# Fitting a nanobody to a methyltransferase strand and loop

An exposed strand offers backbone groups that water already satisfies, so a binder must replace those hydrogen bonds while fitting around the nearby side chains. The site here, on a class I SAM-dependent methyltransferase from Actinomycetes (possibly one domain of it), combines strands with a loop of leucine, glycine and proline.

Target sequence: DLDRVHALDERYDVVMLTAVWMHLDQAQRERAMARVAPLVRPGGLIALSLRHGPVPAGRRMFDVTAAETRALARRHGLETILESQGVSLLGGPAVWWDRLAFRSQR

Starting nanobody: QVQLVESGGGSVQAGGSLRLSCAASGVIFSIRQLGWFRQAPGKQREFVAAIRISSGSTYYADSVKGRFTITRDNAKNTMYLQMDSLKPEDTAVYYCNAIVRSNRAWLEMYWGQGTQVTVSS

Predicted complex (target, then binder):
Amino acid sequence: DLDRVHALDERYDVVMLTAVWMHLDQAQRERAMARVAPLVRPGGLIALSLRHGPVPAGRRMFDVTAAETRALARRHGLETILESQGVSLLGGPAVWWDRLAFRSQR
Amino acid sequence: QVQLVESGGGSVQAGGSLRLSCAASGVIFSIRQLGWFRQAPGKQREFVAAIRISSGSTYYADSVKGRFTITRDNAKNTMYLQMDSLKPEDTAVYYCNAIVRSNRAWLEMYWGQGTQVTVSS
Repeated sequence: DLDRVHALDERYDVVMLTAVWMHLDQAQRERAMARVAPLVRPGGLIALSLRHGPVPAGRRMFDVTAAETRALARRHGLETILESQGVSLLGGPAVWWDRLAFRSQR
Repeated sequence: QVQLVESGGGSVQAGGSLRLSCAASGVIFSIRQLGWFRQAPGKQREFVAAIRISSGSTYYADSVKGRFTITRDNAKNTMYLQMDSLKPEDTAVYYCNAIVRSNRAWLEMYWGQGTQVTVSS
């Protein structure tokens, strides 16, 4: 189906996952990376943030490591080009973040 | 740029005490908060204690309240963590941490290289 392939061949210079990743379990993270990585143009970027610290009661959040995320990205042809740690002014002292950016090697 | 150097780690039996030190250098006037995190094998790095520079307010993780005390010596640009009544579960690499303003919404974290604390039963 060549027409459907053409209609689905849209790619992005930058994909942002800053509000999403912490809500995905491991299986969902595997599937999400597999689906998102092909959407980035060659040399394009994926940026995401990882929330670390206690999960508030009744919230579905996961404390995902940077190491796991880098390894997952690498399996999908993505090279880490930025990694930093920080806090937001709104967070408590126990909550901190990794910010990661990956470049597509395709 | 901020550099942090930890010292004072070591081995001690349960119930014992250790005092960790962290010397800060570089652009130290930009530091908003100093603190300690720790990481046990197979676990995520977790918050232990912090002191806010502007107010002197201290904060502790529930697991260490009443046993650990964070203090600061302004004259020496050094922060201390007094660890009393140590338990085997306190075994970890302890990291000194500085929080430095980068922009209005984001504060960057700087880390030392870590110092090992081992508490045997």

All structures and changes in binding are computed, not measured. Each variant is compared with the reference, the best design so far. Numbering runs sequentially along each chain, without an antibody scheme, and residues belong to the nanobody unless marked as the target's.

## I53->L

I53, in CDR2, makes no lasting contact with the target. Does moving its side-chain branch matter?

Result: The edit is predicted to be neutral. L53 also stays out of the interface, which probably explains why.

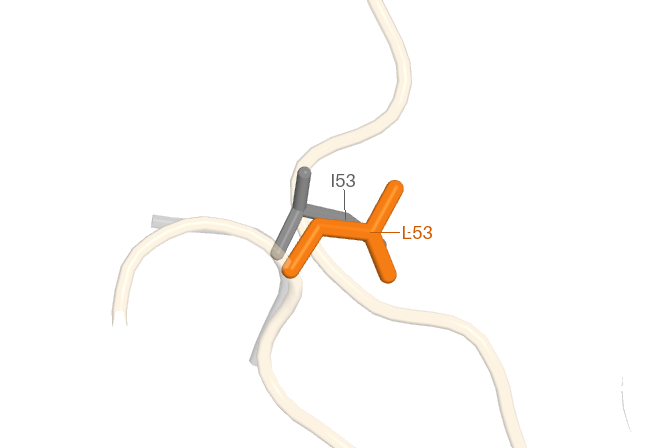
I53->L, with the old side chain gray and the new one orange; target residues, blue in other close-ups, are too distant to appear. Dashes in these pictures mark polar contacts in a single prediction; the text follows the consensus of the predictions, so the two can differ.

## Y59->D, R101->H, R104->E, E108->L

Y59 in CDR2 rests on target P93. In CDR3, both arginines graze target L89, and E108 skims target S84, Q85 and G86. What follows from redistributing charge here?

Result: Computed binding goes down, and the model finds no reliable binding arrangement. Losing the ring or adding net negative charge may contribute, but the edits cannot be separated.

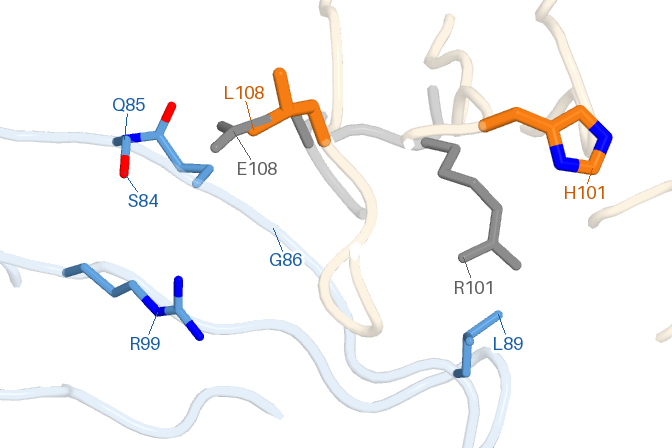
E108->L and R101->H, with target S84, Q85, G86, L89 and R99.

## R104->E, A105->V, E108->L, M109->F

M109 forms a backbone hydrogen bond with target Q85 and lies against target Q85, G86, V87 and W96. The other three residues only brush the target. Is a more hydrophobic CDR3 useful?

Result: The predicted loss is large, and the nanobody's placement becomes uncertain. Phenylalanine might crowd this interface, although any of the edits could be responsible.

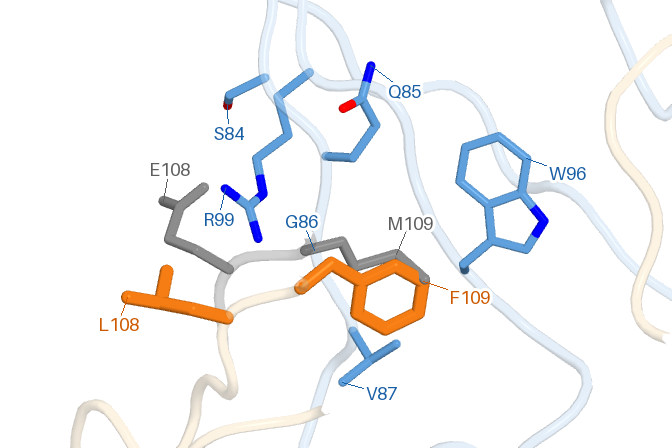
M109->F and E108->L, with target S84 through V87, W96 and R99.

## R101->H, A105->L, L107->A, M109->V

L107 pairs its backbone with target V87 and contacts target V87 and L89, while M109 pairs with target Q85. R101 and A105 make glancing contacts. What happens when bulk shifts from 107 and 109 to 105?

Result: The combination is predicted to be deleterious, with no dependable geometry. Shortening both strand-pairing residues may remove useful packing.

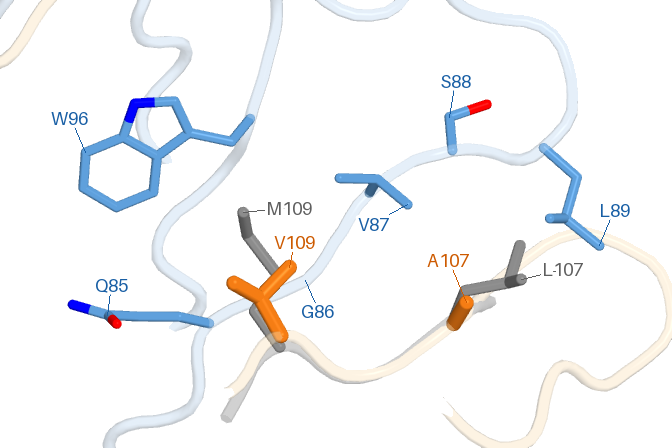
M109->V and L107->A, with target Q85 through L89 and W96.

## R101->P, R104->Q, L107->D, E108->L

Of these residues, only L107 sits firmly on the target, at its V87 and L89. How does an acid fare there?

Result: The variant is predicted to be harmless, and the reference stays. D107 loses the packing but keeps the backbone bond to target V87, suggesting that the main chain matters more here than the leucine. P101 is out of contact, Q104 grazes target R99, and L108 skims the strand.

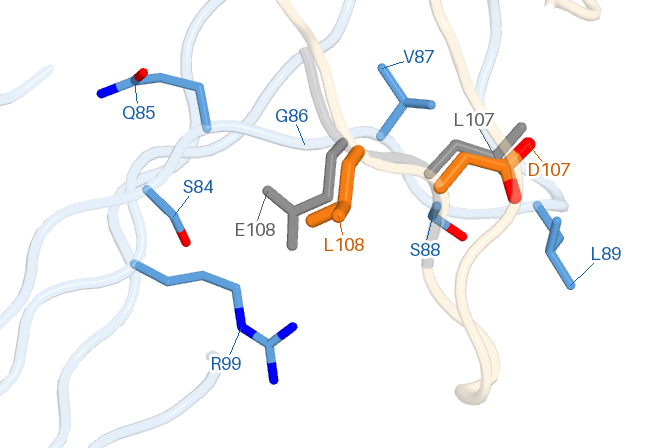
L107->D and E108->L, with target S84 through L89 and R99.

## Y59->E

The Y59 ring lies on target P93, a common pairing of aromatic and proline. Can glutamate stand in?

Result: Computed binding holds steady. E59 still contacts target P93, perhaps through its methylene groups. A105 gains a backbone bond with target L89, while Q44 loses its hydrogen bond to target H52.

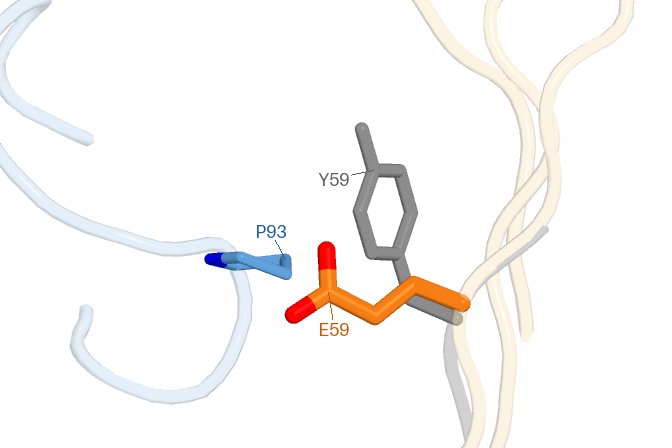
Y59->E beside target P93.

## Y59->F

This edit keeps the ring that meets target P93 and removes its hydroxyl. Does the hydroxyl count?

Result: Its removal is predicted to be neutral. F59 maintains the proline contact, so the hydroxyl appears dispensable.

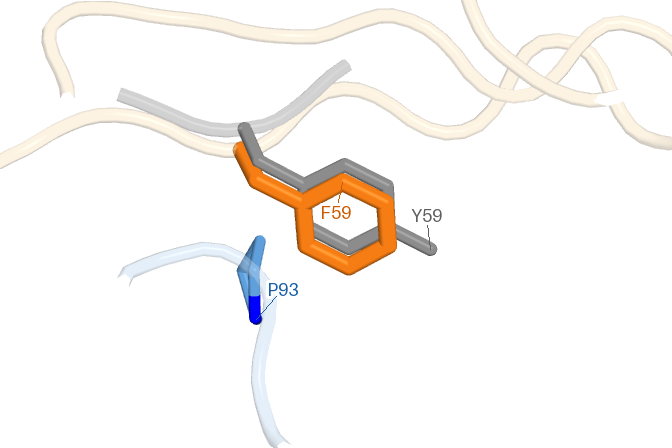
Y59->F beside target P93.

## Y59->D, W106->R, E108->Q, M109->F

W106 covers target Q85, G86, W97 and R99. M109 pairs with the target strand, E108 brushes it, and Y59 meets target P93. What does replacing all four do?

Result: Computed binding drops sharply, leaving no trustworthy placement. Arginine at 106 could sacrifice aromatic packing and repel target R99, but that edit is not tested alone.

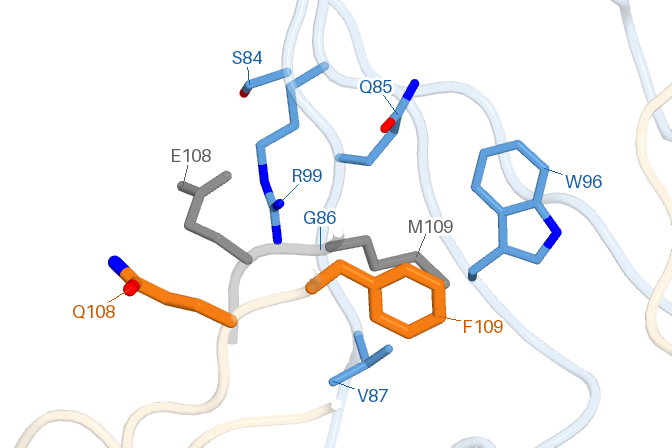
M109->F and E108->Q, with target S84 through V87, W96 and R99.

## E108->N

E108 lightly touches target S84, Q85 and G86. Does a shorter, uncharged side chain change anything?

Result: Neither a gain nor a loss is predicted. N108 only skims target Q85 and G86, so the charge probably contributes little. The backbone bond between A105 and target L89 appears again.

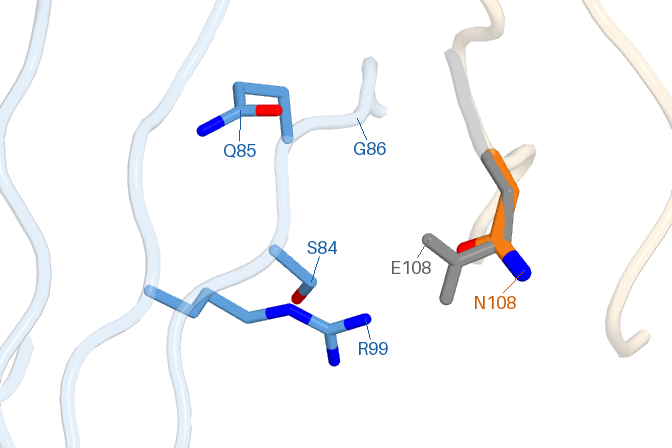
E108->N, with target S84, Q85, G86 and R99.

## I99->V, V100->T, N103->G, A105->I

I99 presses on target V87, A105 grazes target V87 through L89, and V100 and N103 have no stable target partner. How does this reshaped CDR3 fare?

Result: The set is predicted to be neutral. V99 eases away from target V87, I105 pairs its backbone with target L89, and T100 and G103 stay out of contact. The effects may be small or may cancel.

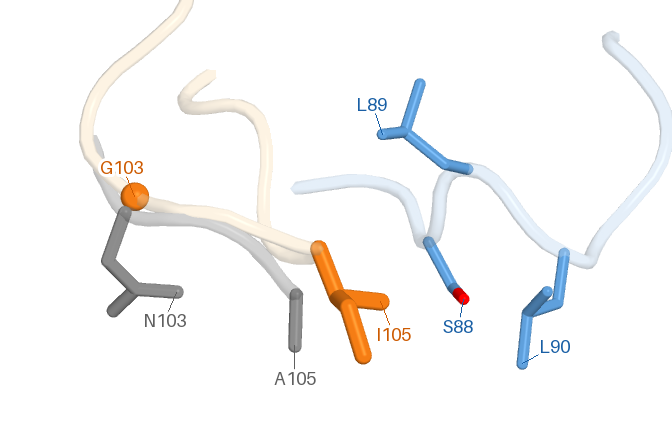
A105->I and N103->G, with target S88, L89 and L90.

## R104->V, W106->F, L107->Y, M109->Y

W106, L107 and M109 line the target strand from its Q85 to V87, while R104 brushes target L89. Do three aromatic rings suit this stretch?

Result: The variant is predicted to be very harmful, and no convincing complex emerges. Two tyrosines may be too bulky for the backbones to pair, though no contacts are available to confirm it.

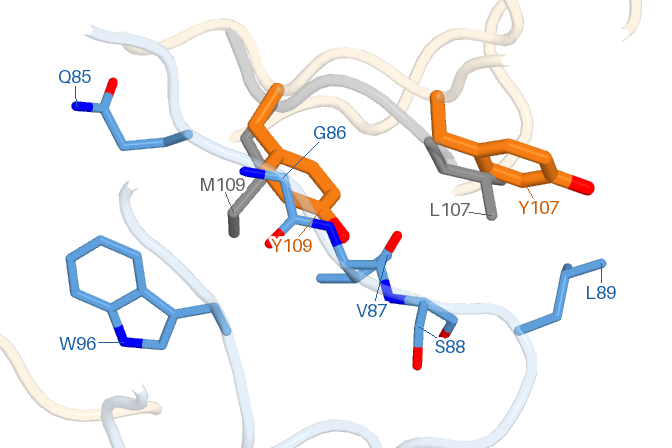
M109->Y and L107->Y, laid onto the reference's pose, with target Q85 through L89 and W96.

## R101->L, A105->I, L107->Q, E108->G

L107 bonds to the backbone of target V87, while R101, A105 and E108 touch the target only lightly. What comes of these four replacements?

Result: There is a predicted loss, with the binding geometry unresolved. Since an earlier variant tolerates a polar residue at 107, one possibility is that G108 loosens the pairing segment.

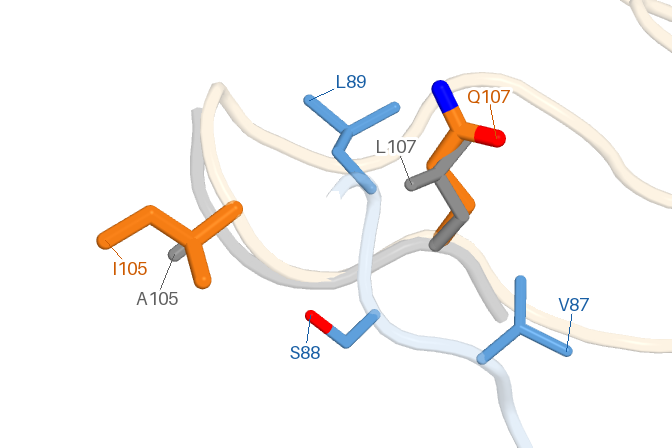
L107->Q and A105->I, with target V87, S88 and L89.

## W106->F

W106 spreads across target Q85, G86, W97 and R99. Is a smaller ring enough?

Result: The edit is predicted to be harmless. F106 keeps those contacts and adds target V87, while A105 pairs with target L89. An aromatic face seems sufficient without the full indole.

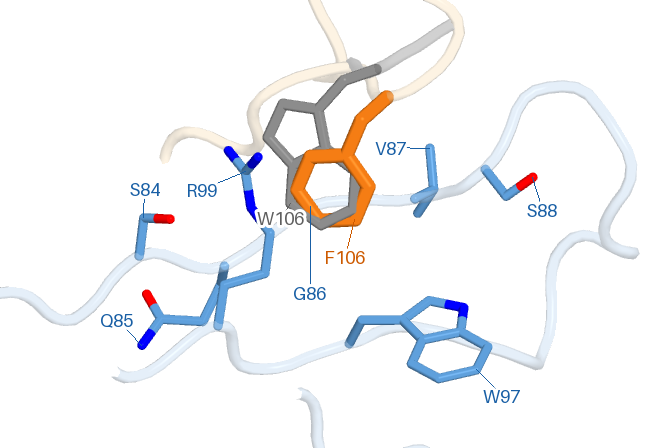
W106->F, with target S84 through S88, W97 and R99.

## A105->Y

A105 just reaches target V87, S88 and L89. What does a much larger side chain achieve?

Result: Computed binding is essentially unchanged. Y105 makes the same faint contacts, suggesting that its ring finds no pocket.

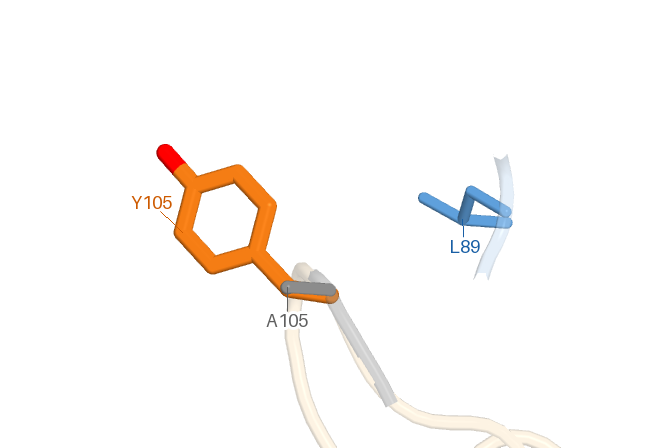
A105->Y beside target L89.

## I99->G

I99, at the base of CDR3, leans on target V87. What happens without its side chain?

Result: The predicted gain is large, and this variant becomes the reference. G99 has no lasting target contact, but CDR2 engages: A50 meets target P93, and R52 lies against target L89 and hydrogen-bonds to the backbone of target G91. Packing is lost between Q44 and target D63, M109 and target V87, and W111 and target W96.

Removing bulk, or freeing the backbone, may let the target loop settle against CDR2. Valine, tried earlier in combination, presumably remains too much like isoleucine to allow this.

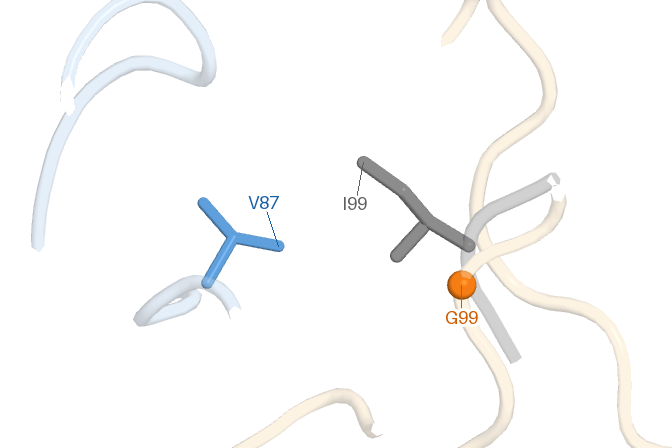
I99->G beside target V87.

## R104->P

In the new reference, R104 grazes target L89. Does a rigid, uncharged proline make a difference?

Result: The edit is predicted to be neutral and is not kept. P104 has the same marginal contact, consistent with a peripheral position.

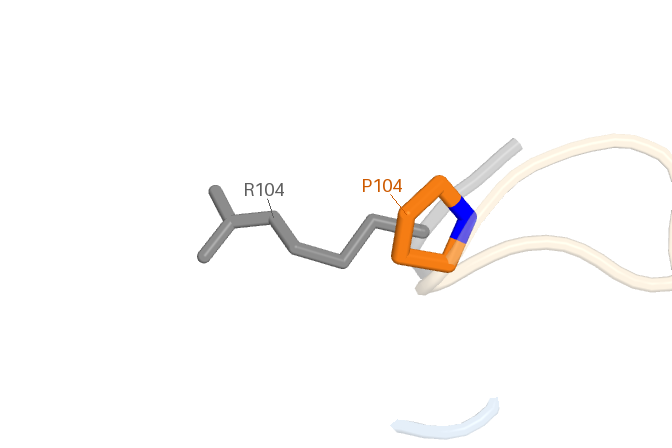
R104->P, with no target residue near enough to draw.

## Q33->E, S54->E, S55->D, A105->G

Q33 in CDR1 brushes target V87 and P93, and neither serine holds a target contact. A105 now pairs with target L89 and rests on target L90. How are three acids and a glycine received?

Result: Computed binding goes down. G105 keeps its backbone bond but leaves target L90, E33 grazes only target P93, and R52 loses target L89 and G91. M109 and W111 regain their earlier packing. The acids may divert R52, or the missing methyl at 105 may matter.

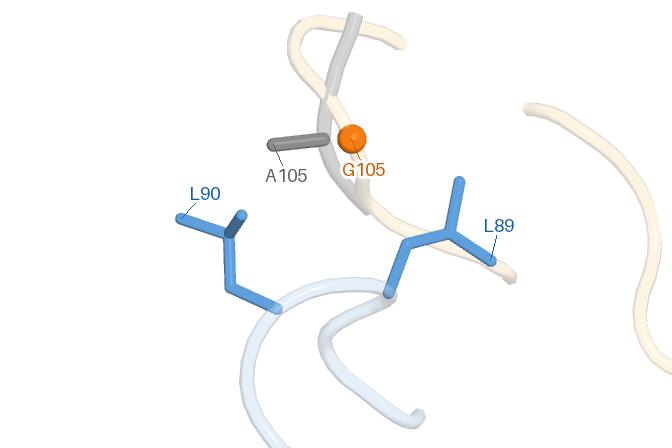
A105->G, with target L89 and L90.

## R52->K, Y59->W, E108->F, M109->F

R52 holds target L89 and G91, Y59 meets target P93, E108 now hydrogen-bonds to target S84, and M109 pairs with target Q85. What do a lysine and three new rings bring?

Result: The net effect is predicted to be neutral. K52 disengages and A105 leaves target L90, while W59 keeps target P93, F108 contacts target S84, and F109 adds target V87. New packing may offset the losses. Phenylalanine evidently can fit at 109, so its earlier poor showings may reflect the accompanying edits or the presence of I99.

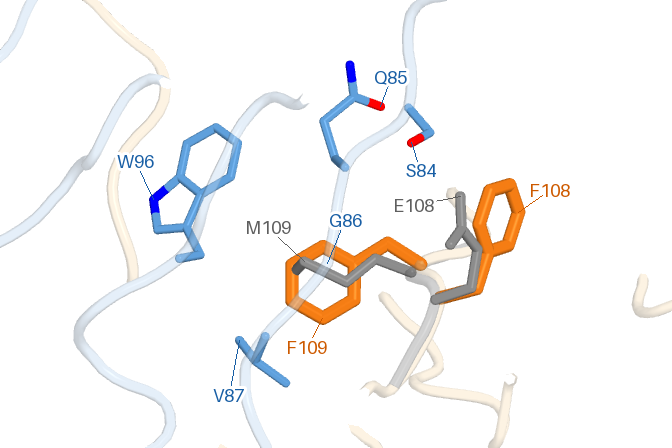
M109->F and E108->F, with target S84 through V87 and W96.

## V100->I, R104->P, A105->D, E108->L

V100 is out of contact, R104 grazes target L89, A105 engages target L89 and L90, and E108 bonds to target S84. How does this combination fare?

Result: Computed binding goes up, and the variant becomes the reference. D105 preserves alanine's contacts, L108 gives up the hydrogen bond, and I100 and P104 remain peripheral. These contacts do not explain the gain; a better-shaped CDR3 is one possibility.

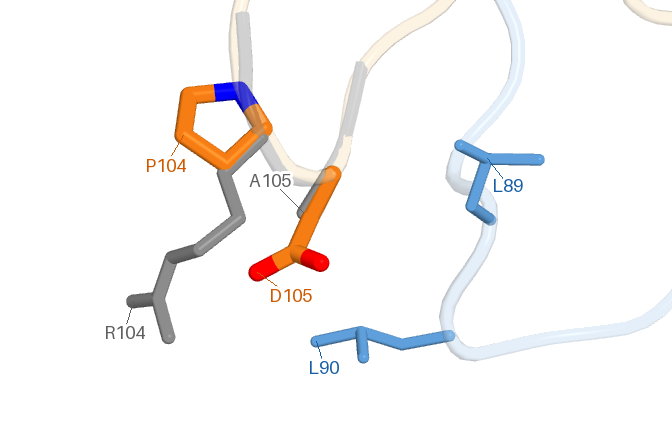
A105->D and R104->P, with target L89 and L90.

## What the predictions favor

The best design carries I99->G, V100->I, R104->P, A105->D and E108->L. Its predicted binding is far better than the starting nanobody's, and its interface is modelled with moderate confidence.

Final sequence: QVQLVESGGGSVQAGGSLRLSCAASGVIFSIRQLGWFRQAPGKQREFVAAIRISSGSTYYADSVKGRFTITRDNAKNTMYLQMDSLKPEDTAVYYCNAGIRSNPDWLLMYWGQGTQVTVSS

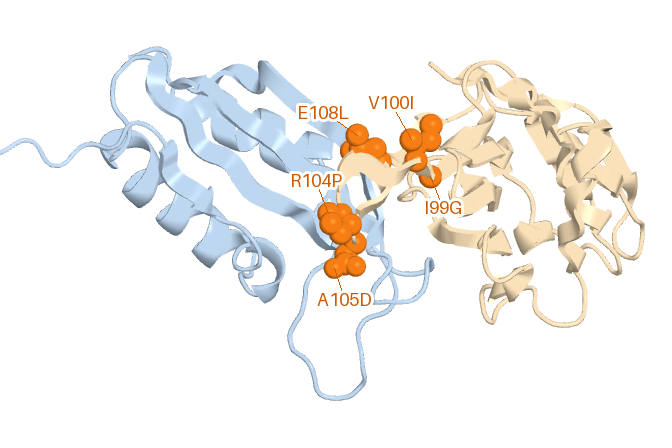
The final complex, with the target pale blue, the nanobody pale orange and the changed side chains as orange spheres.

The predictions favor a CDR3 whose backbone at 105, 107 and 109 pairs with target L89, V87 and Q85. Side chains there have some latitude: alanine or aspartate at 105 reaches target L90, leucine at 107 supplies packing that appears dispensable, and methionine at 109, or phenylalanine in a suitable context, covers target W96. Position 106 suits an aromatic ring against target W97 and R99.

The clearest preference is glycine at 99, with A50 and R52 engaging the target loop. Position 59 accepts several side chains against target P93. Framework F37 and R45 meet target W96, F47 meets target P93 and A94, and Q44 bonds to target H52 and D63, though no variant tests these positions.

The predictions disfavor the variant combining acids in CDR1 and CDR2 with glycine at 105. They also argue against replacing 109 together with 106 or 107, which accompanies a predicted loss each time it is tried.